# Side-chain edits in a nanobody modelled against a cyclophilin-like protein

The starting design was a 115-residue nanobody (VHH), modelled with its CDR2 and CDR3 loops resting on a patch of strands and loops in a bacterial cyclophilin TM1367-like domain-containing protein. Nothing was assayed: all structures and all effects on binding were computed predictions.

Target sequence (possibly a single domain of the protein): MRKIVIRAGGVSIRAKLLDTPTAERIWAALPIEAAARTWGEEVYFDAPVSSAAEPDARVVVKPGDIAFWPDGDAIAIGFGPTPLSRTRGEIRLAGPSNVWAKALDDVRQLKCVHPGVAISIQEDG

Starting design: QLQLVESGGGLVQAGGSMRLSCAASRNARLLMMGWHRQAPGKQRELVAKILLGFTTYADSVKGRFTISRDNTKNTVYLQMNSLKVEDTAVYYCAAFDIEDSKRYWGQGTQVTVSS

The predicted pose of the binder on its target:
């Protein structure tokens, strides 16, 4: 099972990769460096990969889902309501997105991340 | 149905400059606007985008191309400087409409860079 660490400033989120085409492409592109952006209770950043929407792409995700948005070529990690959320318990992404990893740490730690904070994704031993 | 209309393409000599424009046909809430290109025999590739105010550039155009957006007109621009023959392609405008969660493409505009 492949594992990664996503660092955003002082926050570290470990995650396990799913067995999906998007996960394979992101793994092959590691290490990834980016700058954080925020959208409500979501951190997102550009990814150096392209992938088609997978059959199970979804707009609403759960805490711990780590997604890739094909129409924007970005990784998105939602941890609460976004500007599109219809209820306060809903994490609604901008569009259909491929979940490619599951967080092993509490993604609500990302609440303190500001736009421009350095992001890295690396293999986790 | 949202329509994107590109303009500004044409023929230019290597080392020259050109500015592309793309306007949306209606006042839509566009989360992203950007440019892709497709050279003969190649796949369409990202050139530049603006997503929620943040810009992204393909490595091949960094330092030479500048994307900008006028939100009051739902118009995106691509300023292309120091053009190379390798930049020859059809350039397509792209936008993502948040209301229907769909990406839209323009018809494309030809850019030809001669040596």
């Amino acid at each position: 099972m492949r594992k990664i660490v996503i660092r955003a400033g002082g926050v570290s989120i470990r995650a396990k990769l799913l067995d999906t085409p998007t996960a394979e492409r992101i793994w092959a592109a590691l290490p990834i460096e980016a700058a954080a952006r925020t959208w409500g209770e979501e951190v997102y950043f550009d990814a150096p990969v392209s992938s088609a929407a997978e059959p199970d792409a979804r707009v609403v995700v759960k805490p711990g889902d780590i997604a890739f948005w094909p129409d924007g070529d970005a990784i998105a990690i939602g941890f609460g309501p976004t500007p599109l959320s219809r209820t306060r318990g809903e994490i609604r992404l901008a569009g259909p997105s491929n979940v490619w990893a599951k967080a092993l740490d509490d993604v609500r730690q990302l609440k303190c991340v500001h736009p421009g904070v350095a992001i890295s994704i690396q293999e986790d031993g | 149905q949202l329509q994107l209309v590109e303009s500004g393409g044409g023929l230019v000599q290597a080392g020259g400059s050109m500015r592309l424009s793309c306007a949306a046909s209606r006042n839509a809430r566009l989360l992203m606007m950007g440019w892709h290109r497709q050279a003969p025999g190649k796949q369409r590739e990202l050139v530049a985008k603006i997503l929620l105010g943040f810009t992204t550039y393909a490595d091949s155009v960094k330092g030479r191309f500048t994307i900008s957006r006028d939100n009051t007109k739902n118009t995106v621009y691509l300023q292309m400087n120091s053009l190379k023959v390798e930049d020859t392609a059809v350039y397509y405008c792209a936008a993502f409409d948040i209301e229907d969660s769909k990406r839209y493409w323009g018809q494309g505009t030809q850019v030809t860079v001669s040596s």

Residues are numbered sequentially along each chain, not by an antibody convention. In the binder's CDR2, Lys49 and Thr56 made polar contacts with target Asp46, Leu51 and Leu52 covered the target's aromatic Trp39, Tyr44 and Trp69, and Phe54 and the backbone of Thr55 met target Arg37. In CDR3, Phe96 lay against target Trp69, Asp71 and Ala94, Ile98 against target Trp39 and Leu84, and Arg103 paired with target Asp71. Each design was made from, and compared with, the best one so far, called the template.

## 1. M32L

Binder Met32, in CDR1, only grazed target Asp71. Its replacement by leucine was predicted to be beneficial, and the edit was carried forward. Leu32 lightly brushed target Trp69, Asp71 and Gly72, while binder Thr56 lost its packing against target Asp46. These contacts did not explain the gain, although a less flexible side chain may have steadied its neighbours.

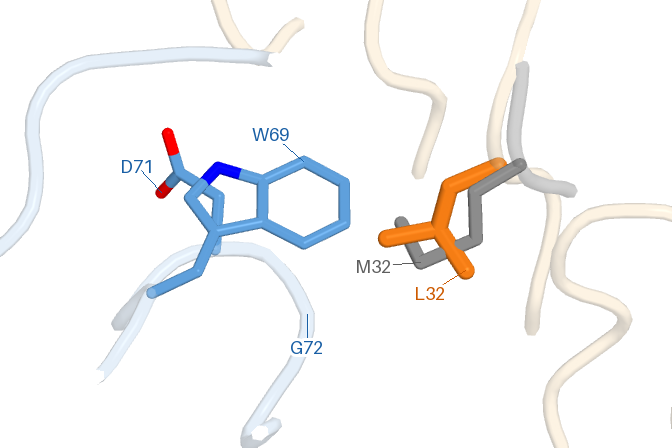
M32L, with the old side chain in gray, the new one in orange and target Trp69, Asp71 and Gly72 in blue. These views use one predicted model apiece and draw its polar contacts as dashes; the discussion ignores those that don't recur across predictions.

## 2. R103G

Binder Arg103 lay against target Asp71, forming a salt bridge with its side chain and a hydrogen bond to its backbone. With glycine here, the modelled interface deteriorated sharply, and the template was kept. The model could no longer place the binder reliably. Glycine offers neither charge nor side-chain packing, and it may also have loosened CDR3.

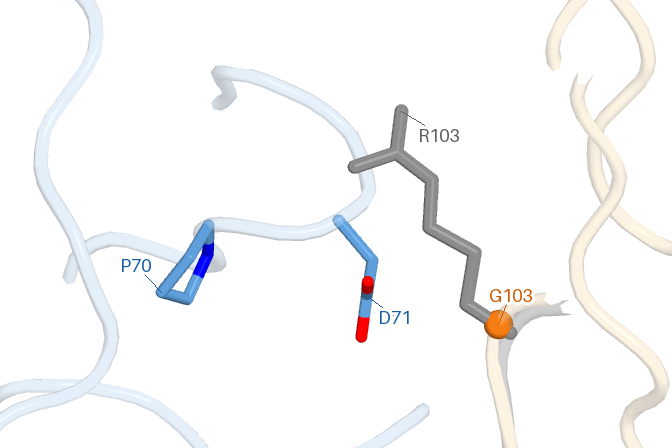
R103G beside target Pro70 and Asp71.

## 3. K49Y + R103F

Aromatic residues replaced binder Lys49, which bonded to target Asp46 and the Gly72 backbone, and binder Arg103, the partner of target Asp71. The design was less likely to bind, by the model, and was set aside. No dependable binding arrangement emerged. Losing the positive charges that faced the aspartates was a plausible cause, but the effects of the two edits could not be separated.

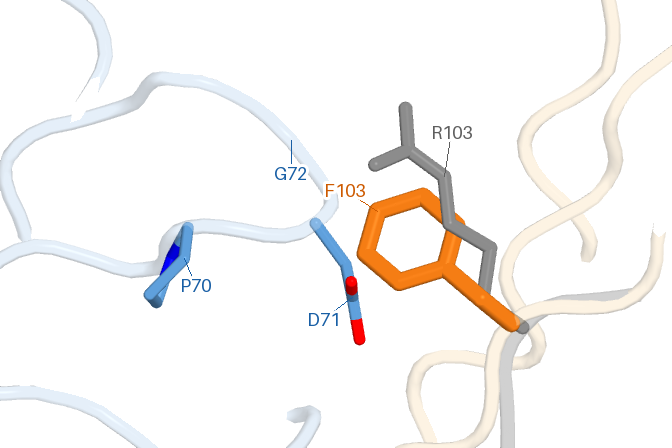
R103F, superimposed on the template's pose, with target Pro70, Asp71 and Gly72.

## 4. F96L

In CDR3, the ring of binder Phe96 rested on target Trp69, Asp71 and Ala94. Leucine was predicted to be highly deleterious and was not adopted. The binder's position became uncertain. Leucine is hydrophobic too, so the result suggested that this site called for the reach or flat face of an aromatic ring.

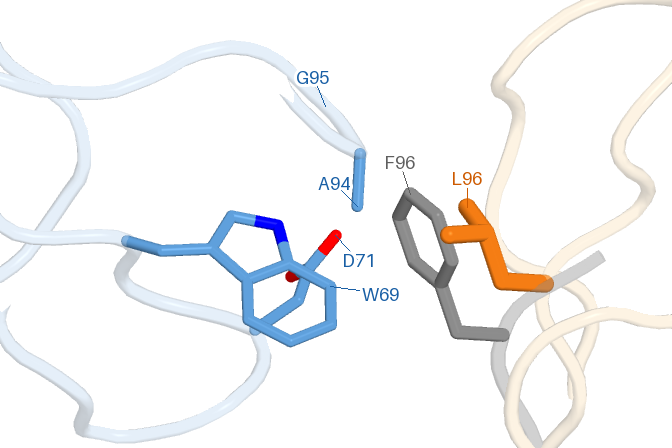
F96L with target Trp69, Asp71, Ala94 and Gly95.

## 5. R103L

Leucine took the place of binder Arg103, the salt-bridge partner of target Asp71. This design was predicted to bind more weakly, so arginine stayed. The complex was too uncertain for contacts to be read. The penalty was smaller than with glycine, perhaps because leucine retained some bulk, though it could not complement the aspartate's charge.

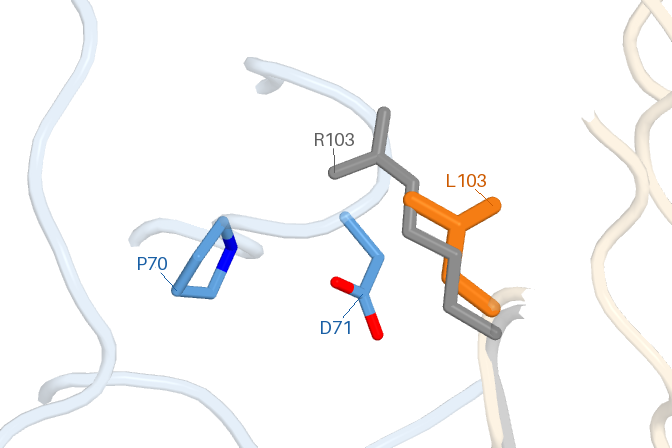
R103L next to target Pro70 and Asp71.

## 6. L51W

Binder Leu51, in CDR2, nestled against target Tyr44 and Trp69. Tryptophan made the design much less likely to bind, by the model, and the template stood. No well-defined placement was found. The bulky indole probably needed more room than the target's rings left at this spot.

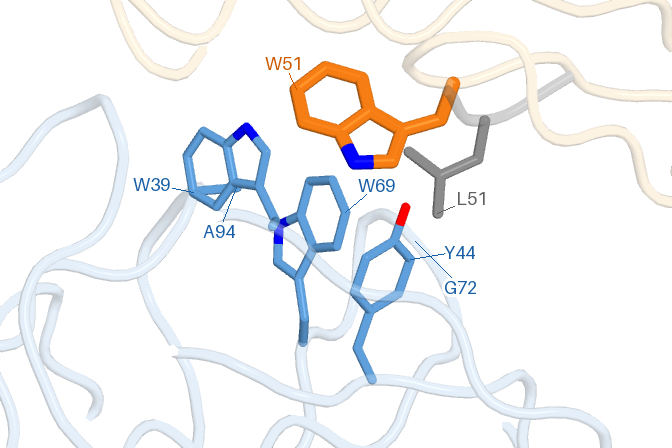
L51W among target Trp39, Tyr44, Trp69, Gly72 and Ala94.

## 7. L51F

Binder Leu51, in contact with target Tyr44 and Trp69, was next changed to phenylalanine. The edit was predicted to be harmful and was dropped. Phe51 kept the same partners. Elsewhere, binder Leu31 gained packing against target Trp39 and binder Leu32 against target Trp69, while binder Ile98 lost contact with Trp39. The ring may have forced the binder to sit differently, in keeping with a penalty that grew from phenylalanine to tryptophan.

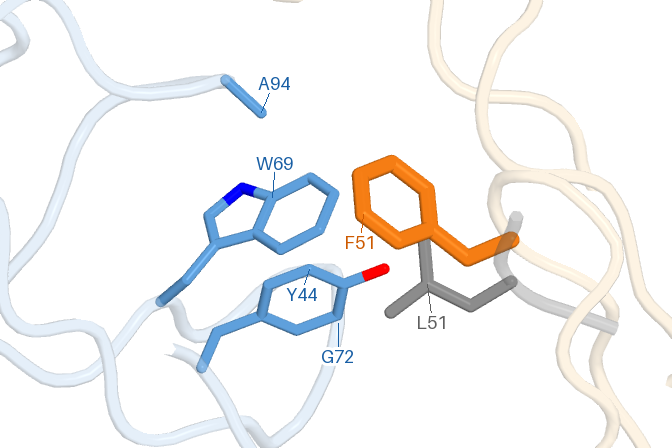
L51F with target Tyr44, Trp69, Gly72 and Ala94.

## 8. T56K + I98W

Binder Thr56 hydrogen-bonded to target Asp46, and binder Ile98 leaned on target Trp39 and Leu84. When they became lysine and tryptophan, respectively, the modelled interface deteriorated severely, and neither edit was retained. The binder had no settled orientation. Either larger side chain could have crowded the interface, even though lysine's charge would in principle suit an aspartate.

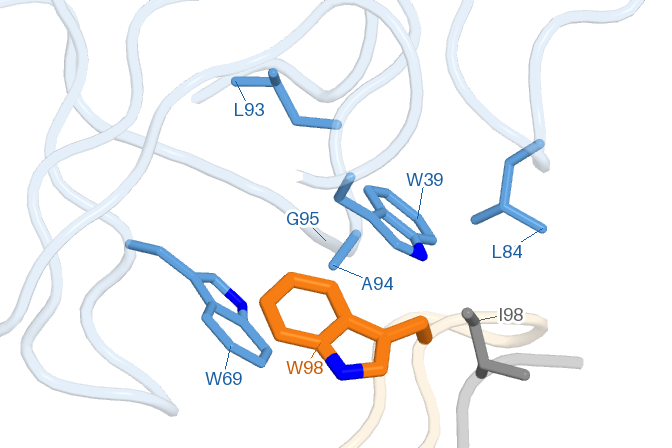
I98W, overlaid on the template's pose, with target Trp39, Trp69, Leu84, Leu93, Ala94 and Gly95.

## 9. F96Y

This edit added a hydroxyl to binder Phe96, which contacted target Trp69, Asp71 and Ala94. The design was predicted to bind more tightly and became the template. Tyr96 still lay against Trp69 and Asp71 and now hydrogen-bonded to the backbone of Ala94. The gain probably came from adding a polar anchor while preserving the ring that leucine had lacked.

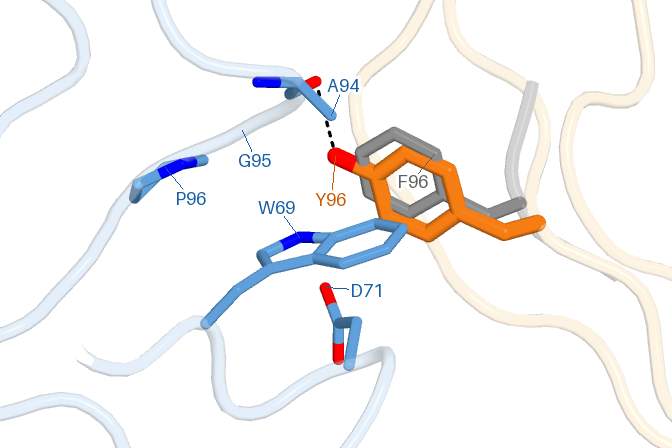
F96Y with target Trp69, Asp71, Ala94, Gly95 and Pro96.

## 10. S101M

Binder Ser101, in CDR3, made only glancing contact with target Asp71 and Pro96. With methionine, the modelled interface improved greatly, and the edit joined the template. Met101 settled against target Val59 and Gly95. Its long, flexible, nonpolar side chain apparently covered loop surface that serine was too short to reach.

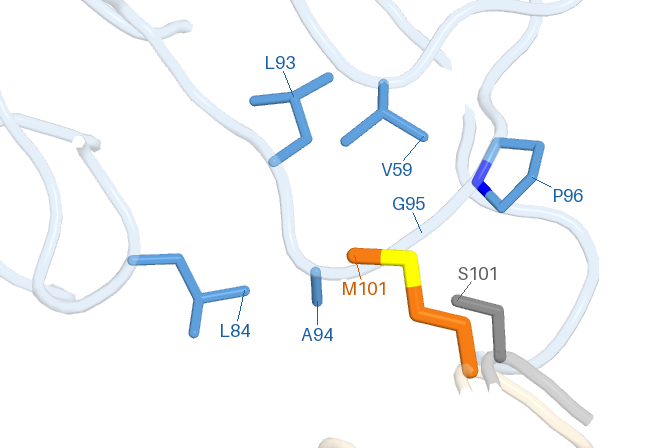
S101M with target Val59, Leu84, Leu93, Ala94, Gly95 and Pro96.

## 11. K49Y

Binder Lys49 formed a salt bridge with target Asp46 and a hydrogen bond to the backbone of target Gly72. Tyrosine, this time as the sole edit, was predicted to be very harmful, and lysine was kept. The model gave no trustworthy complex. Tyrosine can donate a hydrogen bond, but it is neutral and broad, and the site seemed to need lysine's charge, its slender shape or both.

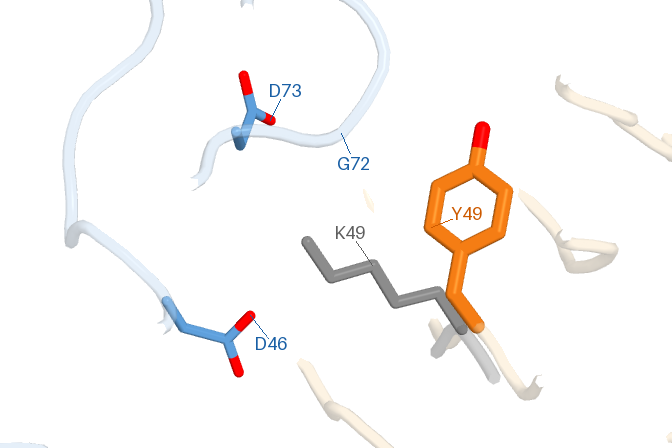
K49Y, placed on the template's pose, with target Asp46, Gly72 and Asp73.

## 12. L32I + L51P

Binder Leu32 skimmed target Asp71 and Gly72, while binder Leu51 sat against target Tyr44 and Trp69. With isoleucine and proline in their respective places, the design was predicted to bind far more weakly and was discarded. Its contacts could not be assigned. Proline removes a backbone NH and might have distorted CDR2, but the edit at position 32 could also have been responsible.

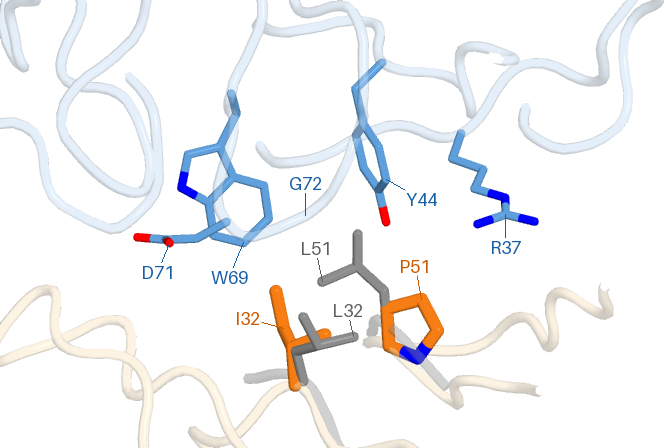
L32I + L51P, superimposed on the template's pose, with target Arg37, Tyr44, Trp69, Asp71 and Gly72.

## 13. M101Y

Binder Met101 lay on target Val59 and Gly95. Exchanging it for tyrosine was predicted to be deleterious, so methionine remained. Tyr101 kept those partners and added target Ala94 and Pro96, but binder Thr56 lost the packing on target Asp46 that it had in this template. Broader local contact was thus no guarantee of improvement, and the rigid ring may have fitted at the expense of CDR2.

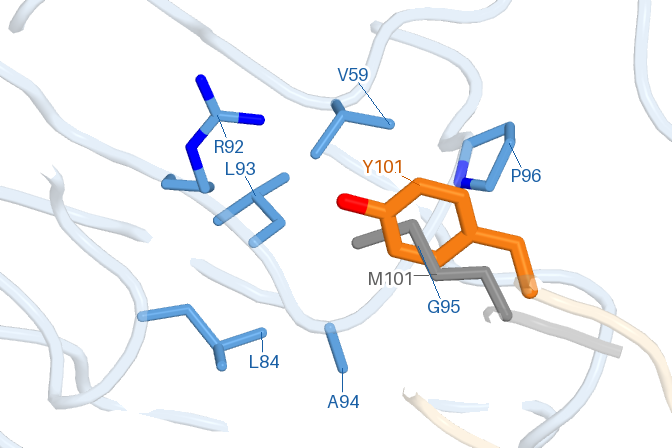
M101Y with target Val59, Leu84 and the stretch from Arg92 to Pro96.

## 14. L52W

In CDR2, binder Leu52 touched target Trp39 and Tyr44. The model rated the tryptophan design less likely to bind, and the template was unchanged. Trp52 held the same contacts and extended to target Trp69 and Ala94. The contacts alone did not account for the decline, though accommodating the indole may have introduced strain.

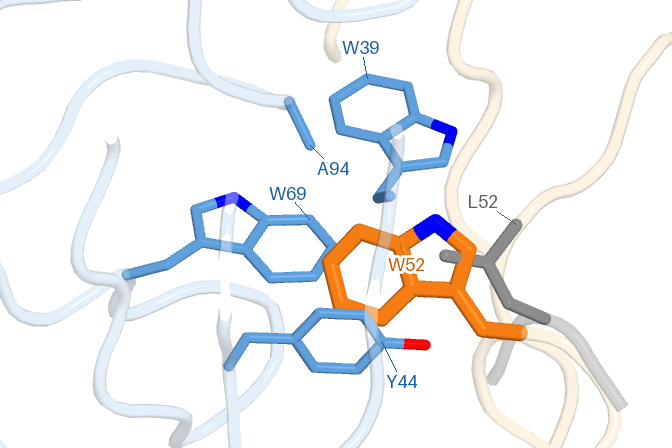
L52W with target Trp39, Tyr44, Trp69 and Ala94.

## 15. D100E + R103K

Both CDR3 edits conserved charge. Binder Asp100 had no persistent target contact, and in this template binder Arg103 simply rested against target Asp71. Together the edits were predicted to be helpful, and both were carried forward. Glu100 likewise found no lasting partner, whereas Lys103 lay against Asp71 and hydrogen-bonded to its backbone. That bond may have contributed, but neither edit was tried alone, so an indirect effect of Glu100 remained possible.

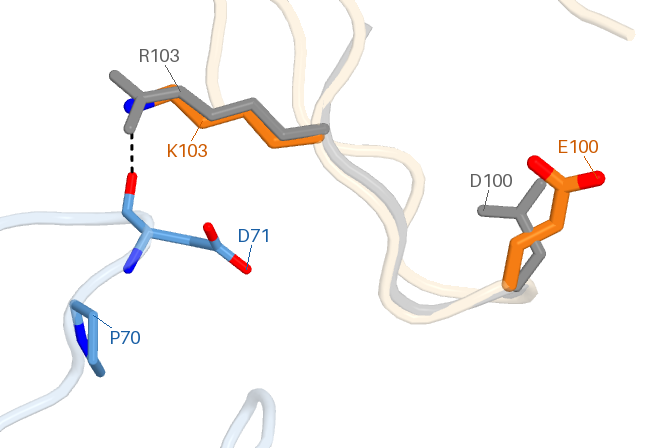
D100E + R103K with target Pro70 and Asp71.

## 16. I98V + K103D

Binder Ile98, by now against target Leu84 and Ala94, was shortened to valine, and binder Lys103, bonded to the backbone of target Asp71, became aspartate. The modelled interface deteriorated greatly, and the pair was rejected. The binder could not be positioned with confidence. Repulsion between Asp103 and target Asp71 was a likely factor, although reduced packing by valine could also have mattered.

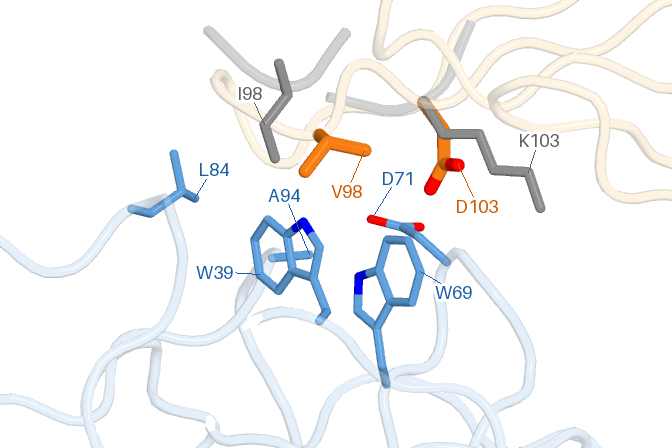
I98V + K103D, overlaid on the template's pose, with target Trp39, Trp69, Asp71, Leu84 and Ala94.

## 17. L52F

Phenylalanine replaced binder Leu52, which adjoined target Trp39 and Tyr44. Much weaker binding was predicted, and leucine was retained. No reliable geometry was obtained. Both aromatic replacements had fared worse than leucine, but the smaller ring cost more, which pointed to shape rather than size alone.

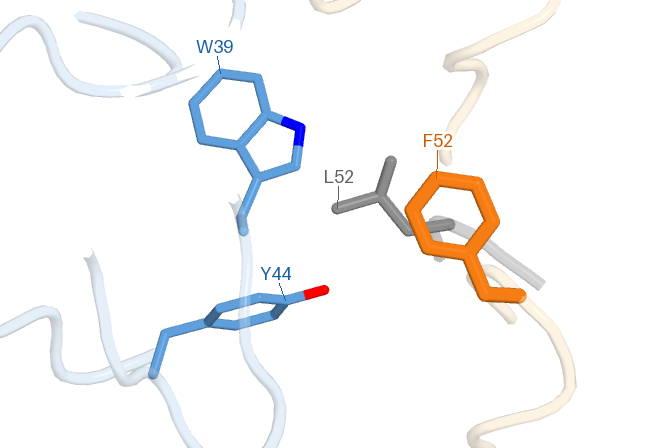
L52F beside target Trp39 and Tyr44.

## 18. T55R + Y96F

Binder Thr55 had only marginal contact with target Arg37. Binder Tyr96 lay against target Trp69, Asp71 and Ala94 and hydrogen-bonded to the Ala94 backbone. Introducing arginine at 55 while restoring phenylalanine at 96 was predicted to be strongly deleterious, and the template was kept. The binding mode was unresolved. The reversion removed the hydroxyl favored in design 9, and Arg55 may additionally have been repelled by target Arg37.

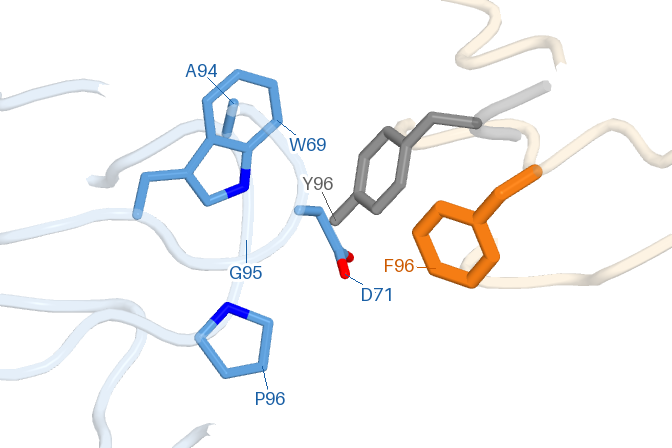
Y96F with target Trp69, Asp71, Ala94, Gly95 and Pro96.

## 19. L32I

Binder Leu32, in faint contact with target Asp71 and Gly72, was changed to isoleucine on its own. By the model, this design was far less likely to bind, and it was not adopted. It yielded no clear placement, and leucine's slight contacts did not explain so large an effect. Branching next to the backbone, absent from both methionine and leucine, may have disturbed the binder's own packing. The result also showed that proline need not have been the sole cause in design 12.

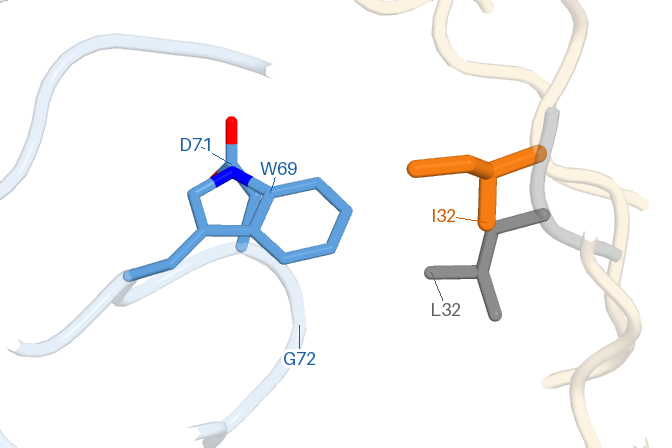
L32I with target Trp69, Asp71 and Gly72.

## The resulting design and what the target favored

Design 15 was the best overall, carrying M32L + F96Y + D100E + S101M + R103K. Its interface was modelled with confidence, and it was predicted to be far more likely to bind than the starting design.

Final sequence: QLQLVESGGGLVQAGGSMRLSCAASRNARLLLMGWHRQAPGKQRELVAKILLGFTTYADSVKGRFTISRDNTKNTVYLQMNSLKVEDTAVYYCAAYDIEEMKKYWGQGTQVTVSS

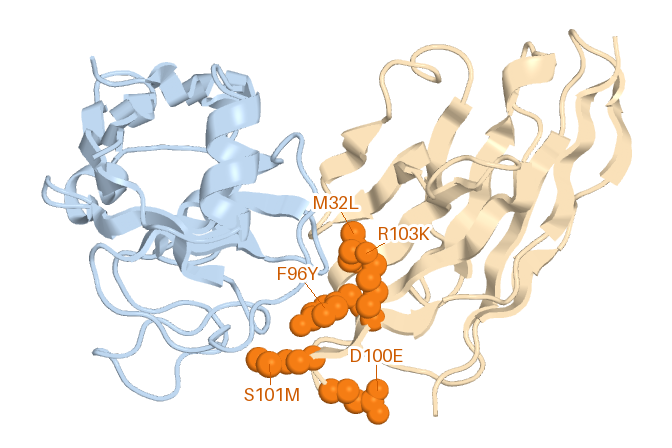
The whole final complex, with the target in pale blue, the binder in pale orange and side chains that differ from the start as orange spheres.

Opposite the target's acidic residues, the predictions favored positive or hydrogen-bonding side chains. Binder Lys49 and Thr56 engaged target Asp46, with Lys49 also reaching the Gly72 backbone, and binder Lys103 met target Asp71. Lysine's advantage over arginine at 103 was seen only alongside Glu100.

Over the target's Trp39, Tyr44 and Trp69, the model preferred leucines at binder positions 51 and 52 to either aromatic residue tried. Binder Phe54 lay against target Arg37 and Pro115 but was never varied. In CDR3, the predictions favored tyrosine at 96, with its ring on target Trp69 and a hydrogen bond to the Ala94 backbone, and flexible, nonpolar methionine at 101, over target Val59, Gly95 and Pro96. Binder Ile98 covered target Leu84 and Ala94, though it was never edited alone. Leucine was preferred at binder position 32 despite scant target contact.

The changes to avoid, by these predictions, were loss of positive charge at binder position 49 or 103, aromatic bulk at 51, 52 or 101, loss of the ring at 96, and isoleucine at 32.